A phenylalanine on one of the helices of protein FrxA from Thermoplasmata marked the site, a hydrophobic patch edged with charged residues. The design facing it was a helical minibinder of 91 residues. All structures and binding effects described here were computed, and none were measured.

Target sequence: MQRSRSKTLVITLGNPFMGEDAIGYKIFEMLEGKVKVVHLPDIFRFNNVYEGEENVIFIDAIYSKKIPEGEIIHLKNDEIFYSLRGKCMDAHFLGIGEAIKILREMMDKFPEKIHFIGISCKKFEFGEIRKKVKKETKKAFEKIMEII

Starting binder: RRRRRRSREEEEEEIERYEKVIRILEKIVDEAEEEIEELADSKDEEDREELEFYERQLELVRAAINFLKEAAKSFNKTIQKRLNRLLDRIR

Co-folded model of the target and the binder:
């Protein structure tokens, strides 16, 4: 069966077995069957799944001492690269923005429109996703559906 | 799609872009390994969380290296070997 060109691709990120790092996989489960979505354990596998979609939404847990646990951060395009000051920047947060910069620099094709949705988490240990973060998973799903 | 032959200057620019990214990764690894070494024996919970953050950074670097090796396949074999050698030095 030949698929039509997809307009939007959703990428959920994280290790499904690492507690709050699994929130991306939970969102993947909610989205599966409703939108084009792929779960990746790391963002650098994006090059293997990108098929030229016009919009790409990256979803991941983020660690920040300044952002309340469970709060959702939505960054678009160049906002991702400069990181919102005071909202998601800690001295030790170094990752998704730099990774996306590397991907953009090195990939033959890169989406024209990108979104990053981050869910503020405090733990990356094996275990349950805490109630506050689990509760915000539904809000993240709703935000994703608005963008699509 | 019409393909234009790449000038020597254009090829050199692309290689320099790879080397720039490699240097960024080297700095990230150097900092992360230094912090991990300082934190390795601590039983402080905040230090354990910080250690975990740096370990995740190294996982991201490992993924970036694999991505760069795959992307390097677009060059001829000589340049590919050169770039792979540089990438292999990141530990």
């Amino acid at each position: 069966m030949q698929r039509s060109r997809s307009k939007t691709l959703v990428i959920t990120l994280g290790n499904p077995f690492m507690g709050e790092d699994a929130i991306g996989y939970k969102i993947f489960e909610m989205l599966e069957g409703k939108v084009k979505v792929v779960h990746l354990p790391d963002i650098f596998r994006f090059n293997n799944v990108y098929e030229g979609e016009e919009n790409v939404i990256f979803i991941d847990a983020i660690y920040s001492k300044k952002i309340p646990e469970g709060e959702i951060i939505h960054l678009k395009n160049d906002e991702i690269f400069y990181s919102l000051r005071g909202k998601c920047m800690d001295a030790h947060f170094l990752g998704i923005g730099e990774a996306i910069k590397i991907l953009r620099e090195m990939m033959d094709k890169f989406p024209e429109k990108i979104h990053f949705i981050g869910i503020s988490c405090k733990k990356f240990e094996f275990g349950e996703i805490r109630k506050k973060v689990k509760k915000e998973t539904k809000k993240a799903f709703e935000k994703i559906m608005e963008i699509i | 799609r019409r393909r234009r032959r790449r000038s020597r200057e254009e090829e050199e620019e692309e290689i320099e872009r790879y080397e720039k990214v490699i240097r960024i990764l080297e700095k990230i690894v150097d900092e992360a390994e230094e912090e991990i070494e300082e934190l390795a024996d601590s039983k402080d919970e905040e230090d354990r969380e910080e250690l975990e953050f740096y370990e995740r950074q190294l996982e991201l670097v490992r993924a970036a290296i694999n991505f760069l090796k795959e992307a390097a396949k677009s060059f001829n074999k000589t340049i590919q070997k050169r770039l792979n050698r540089l990438l292999d030095r990141i530990r």

At the start, the binder's second helix laid Leu60, Ala63, Ala64 and Phe67 against that phenylalanine, target Phe44. Its first helix ran past target Leu94, Ile102, Glu105 and Met106. Every mutation was made in the binder, and each mutant was compared with the parent sequence, the best design up to that point.

A mutant with histidine in place of Arg17 and methionine in place of Gln57 ranked worse. Arg17 had formed a salt bridge with target Glu105, and Gln57 had hydrogen-bonded to the backbone of target Leu94. The new side chains were poorly suited to those polar roles, but the mutant could not be placed reliably, and neither mutation could be singled out.

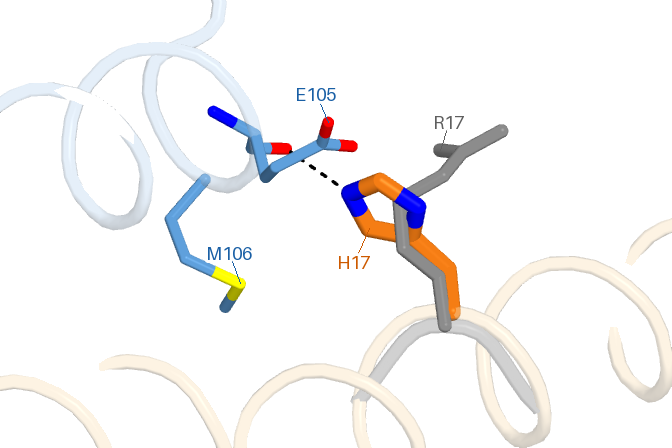
Histidine in place of Arg17 near target Glu105 and Met106, with the old side chain gray, the new one orange and target residues blue. Each close-up shows one of several predicted models, with close polar atoms joined by dashes; the text goes by what most predictions agree on, which may be fewer bonds.

Glutamine in place of Glu50 was predicted to be deleterious. Glu50 had made no lasting contact with the target, yet the binding mode became uncertain without its charge. The contacts offered no explanation.

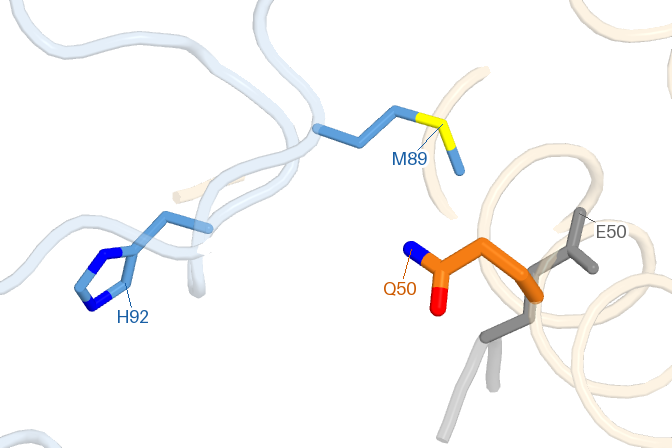
Glutamine in place of Glu50, with target Met89 and His92.

With lysine in place of Arg17 and serine in place of Arg56, the design was expected to be a stronger binder. Lys17 only grazed target Glu105 and Met106, while Ser56 gave up the arginine's salt bridge to target Asp21 and its packing on target Phe124. The gain was not explained by these contacts, though it suggested that both salt bridges were dispensable. This mutant became the parent sequence.

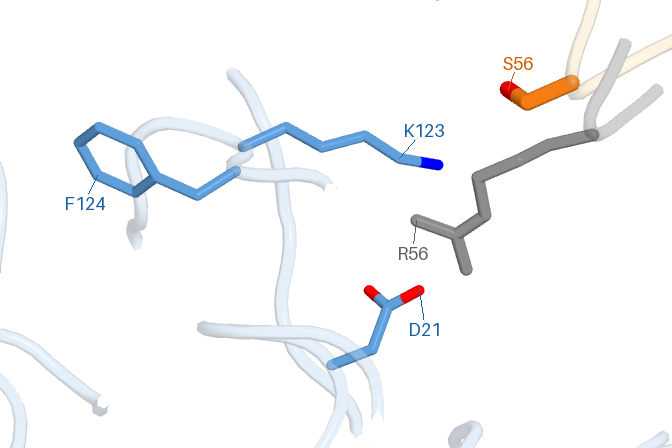
Serine in place of Arg56, with target Asp21, Lys123 and Phe124.

Tyrosine in place of Phe67, together with valine in place of Leu68, ranked worse. Tyr67 kept the ring's contacts with target Phe44, Leu103 and Met106 but lost target Asn47, and the shorter Val68 hardly reached Met106. A hydroxyl in greasy surroundings, thinner packing, or both may have been the cost.

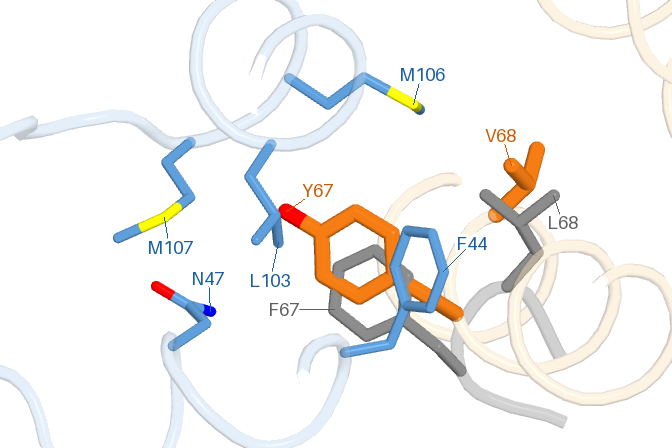
Tyrosine in place of Phe67 and valine in place of Leu68, with target Phe44, Asn47, Leu103, Met106 and Met107.

Aspartate in place of Phe53 was predicted to be neutral. Aromatic packing on target Phe93 gave way to a contact with target Ala91 and a salt bridge to target Lys123. The position apparently did not need a ring, but the parent sequence was kept.

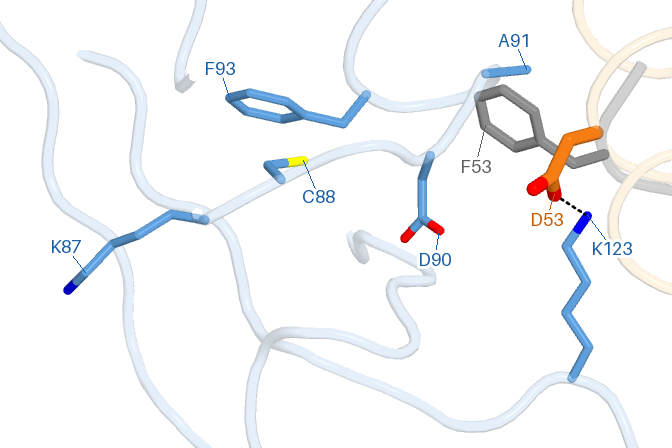
Aspartate in place of Phe53, with target residues including Ala91, Phe93 and Lys123.

Methionine in place of Leu60 was predicted to be beneficial. Leucine had touched target Phe44, Leu94 and Gly95; methionine stayed on Phe44 and Leu94, and binder Lys17 now packed against target Met106. The flexible, unbranched chain may have let the helices settle more comfortably on the patch. Met60 was carried forward.

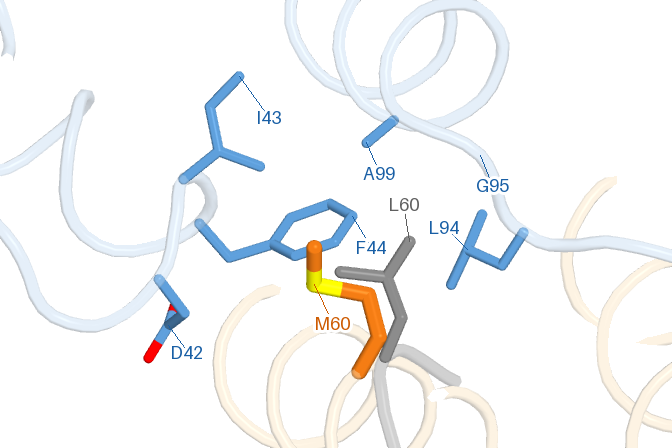
Methionine in place of Leu60, with target residues including Phe44, Leu94 and Gly95.

The mutant carrying arginine in place of Gln57 and isoleucine in place of Leu68 was expected to be a weaker binder. Arg57 traded the backbone hydrogen bond to target Leu94, and packing on target Phe93 and Leu94, for a salt bridge with target Glu98. Ile68 still met target Met106. The binder shifted, pulling its Ile28 off Phe93 and Leu94 and bringing its Glu14 near the like-charged target Asp108. The new salt bridge seemed too little to offset this.

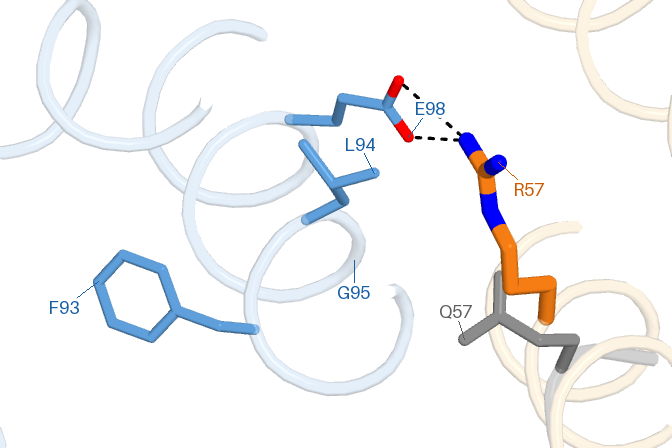
Arginine in place of Gln57, with target Phe93, Leu94, Gly95 and Glu98.

Glutamate in place of Lys17 and leucine in place of Ile28 together ranked far worse. Lys17 had rested on target Glu105 and Met106, and Ile28 on target Phe93 and Leu94. No dependable arrangement emerged for the mutant. Repulsion between Glu17 and target Glu105 was plausible, although the altered branching at position 28 could also have mattered.

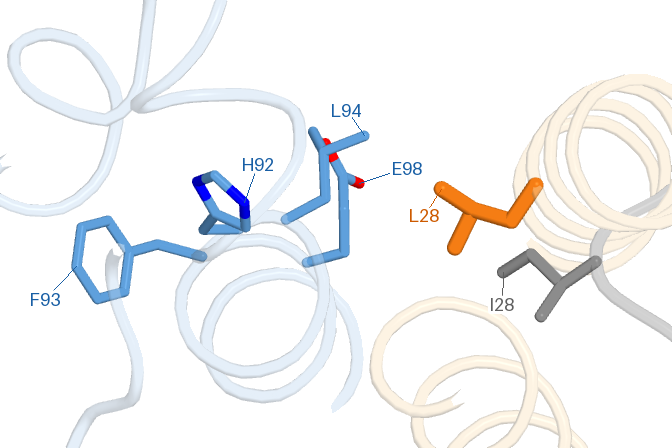
Leucine in place of Ile28, with target His92, Phe93, Leu94 and Glu98.

Lysine in place of Glu31, combined with glutamine in place of Ala64, was predicted to be strongly deleterious. Glu31 had touched target His92, and the methyl of Ala64 had sat directly on target Phe44. The mutant's position on the target was uncertain. A long polar side chain probably lacked room at 64, but the charge reversal was not tested separately.

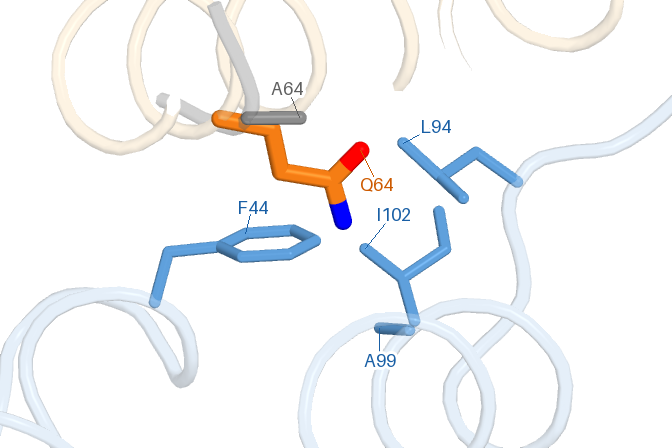
Glutamine in place of Ala64, laid onto the earlier design's pose, with target Phe44, Leu94, Ala99 and Ile102.

Glutamate in place of Lys27 ranked worse. The lysine had leaned on target His92, whereas glutamate found no regular partner. The binder moved, gaining a salt bridge between its Glu49 and target Lys65, but its Ile28 and Gln57 both let go of target Leu94. Lys27 may have helped hold this edge of the interface in position.

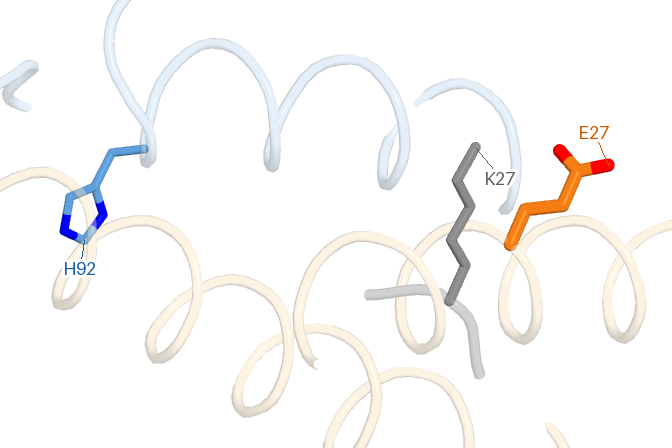
Glutamate in place of Lys27, with target His92.

A much weaker binder was expected from phenylalanine in place of Leu25 plus tyrosine in place of Phe53. Leu25 had only brushed target Leu94, while the larger Phe25 reached target Ile102. Tyr53 left target Phe93, and the displaced binder also lost the hold of its Ile28 and Gln57 on that ring. Since aspartate had been tolerated at 53, bulk at 25 was the likelier cause, though this was unproven.

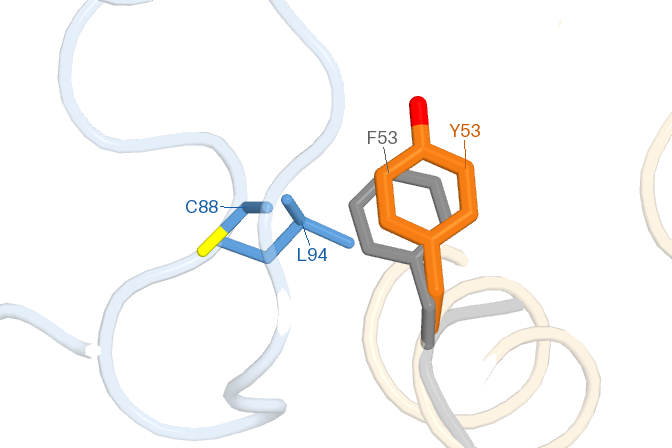
Tyrosine in place of Phe53, with the old binder laid onto the new pose and target Cys88 and Leu94 drawn.

Threonine in place of Glu31 with valine in place of Ala64 ranked far worse. These positions had met target His92 and Phe44, respectively, and the mutant had no well-defined placement. Valine is hydrophobic but branches close to the backbone, so it may have crowded Phe44. Again, the loss of Glu31 clouded the reading.

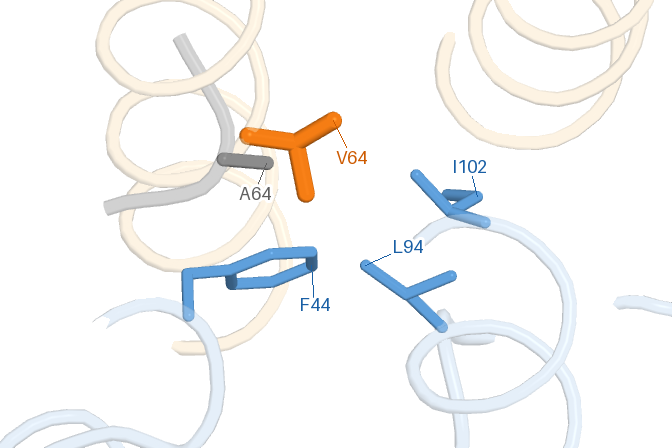
Valine in place of Ala64, with target Phe44, Leu94 and Ile102.

Pairing asparagine in place of Lys17 with leucine in place of Ala63 was predicted to be highly deleterious. Asn17 made only glancing contact with target Glu105 and Met106. Leu63 kept alanine's partners, target Asp42 and Phe44, but its bulk may have levered the binder aside. Binder Lys20 gained a salt bridge to Glu105, while binder Ile28 and Phe53 came off target Phe93.

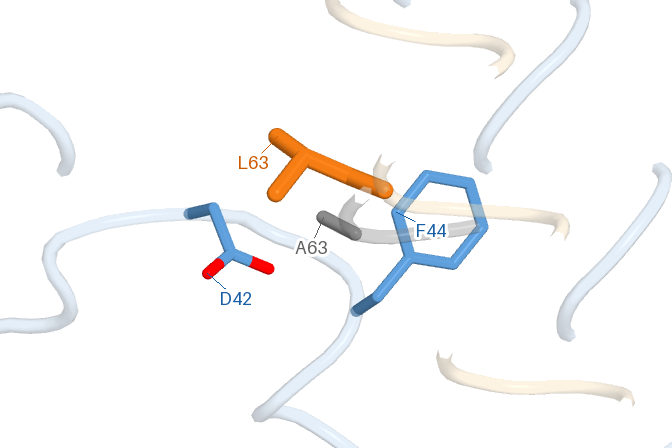
Leucine in place of Ala63, with target Asp42 and Phe44.

The mutant with tyrosine in place of Glu46 and phenylalanine in place of Ala64 was expected to be a far weaker binder. Glu46 had merely skimmed target Lys65, whereas Ala64 lay against target Phe44. The complex could not be modelled with confidence. Another large side chain at 64, this time with Glu31 intact, strengthened the inference that space there was tight.

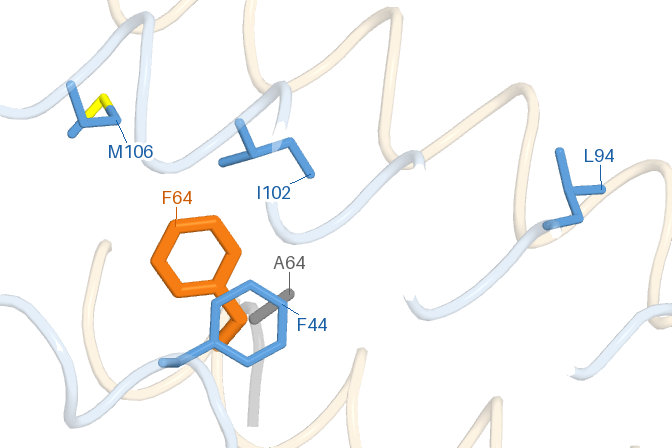
Phenylalanine in place of Ala64, with target Phe44, Leu94, Ile102 and Met106.

Glycine in place of Ala63 and proline in place of Leu68 ranked much worse. Gly63 lost the contacts with target Asp42 and Phe44, Pro68 scarcely met target Met106, and the binder slid off target Phe93. Both residues tend to destabilize helices, which may have compounded the lost packing.

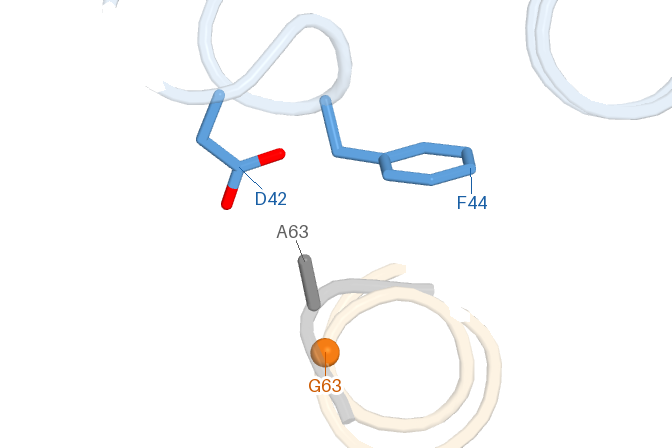
Glycine in place of Ala63, with target Asp42 and Phe44.

Methionine in place of Ile28, alongside serine in place of Ala64, was predicted to be strongly deleterious. Met28 lay on target Gly95 and Glu98 instead of Phe93 and Leu94, and the binder repositioned, with its Phe53 and Gln57 leaving target Phe93. Ser64 still touched target Phe44, but even a hydroxyl may have been too much added bulk or polarity there. Either mutation could have been responsible.

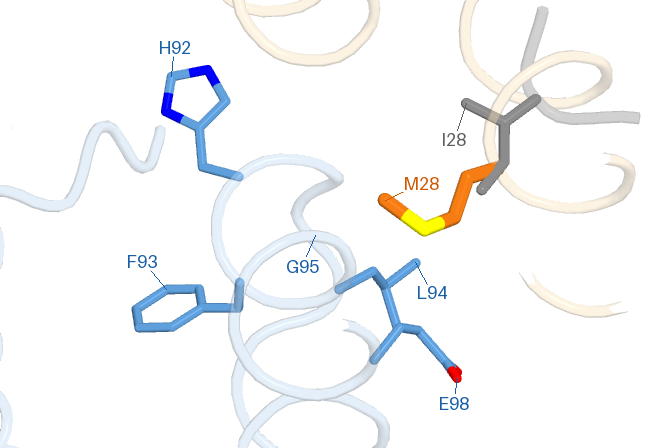
Methionine in place of Ile28, with target His92, Phe93, Leu94, Gly95 and Glu98.

Alanine in place of Phe53 and leucine in place of Ala71 ranked better. Ala53 gave up target Phe93 and just brushed target Ala91, while Leu71 reached target Met106, which alanine had not held. The binder shifted: its Lys20 formed a salt bridge with target Glu105, its Ile28 left Phe93, and its Ala63 left target Asp42. Extra hydrophobic cover on Met106 was a plausible source of the gain, although the mutations were not separated. Both were kept.

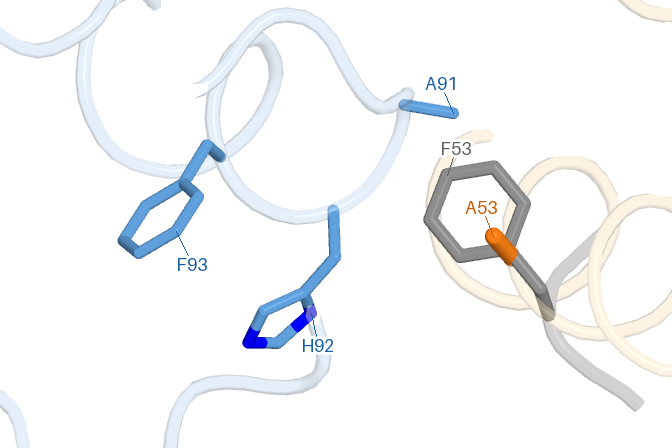
Alanine in place of Phe53, with target Ala91, His92 and Phe93.

That mutant was the best design overall. It carried Lys17, Ala53, Ser56, Met60 and Leu71, ranked far better than the start, and had a confidently predicted interface.

Final binder: RRRRRRSREEEEEEIEKYEKVIRILEKIVDEAEEEIEELADSKDEEDREELEAYESQLEMVRAAINFLKELAKSFNKTIQKRLNRLLDRIR

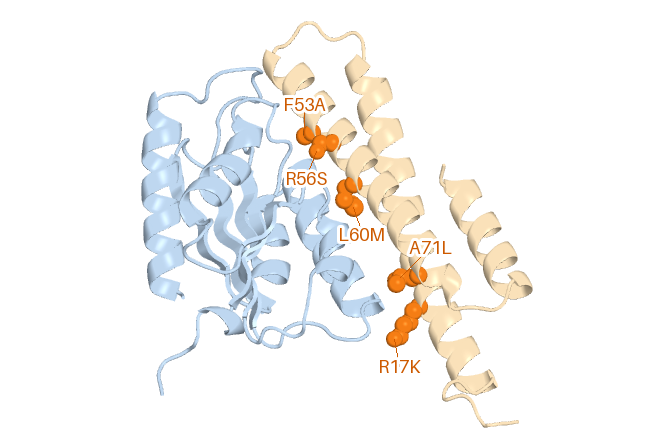
The whole final complex, with the target pale blue, the binder pale orange and side chains that differ from the start as orange spheres.

The predictions favored a close hydrophobic fit around target Phe44 and Met106. Around Phe44, that meant binder methionine at 60, alanines at 63 and 64, and phenylalanine at 67, which also reached target Asn47, Ile102, Leu103 and Met106. Binder Tyr18, Val21, Leu68 and Leu71 completed the cover on Met106, and lysines at 17 and 20 suited the acidic target Glu105. Neither an aromatic ring at binder position 53 nor arginine at 56 appeared necessary, and new salt bridges at the rim did not by themselves signal improvement.

The predictions argued against replacing either alanine beside target Phe44, putting glycine or proline in that binder helix, shortening Leu68, or setting an acid opposite target Glu105, though all this evidence came from paired mutations. Single mutations showed that removing the charge of binder Glu50 or reversing that of Lys27 was also disfavored.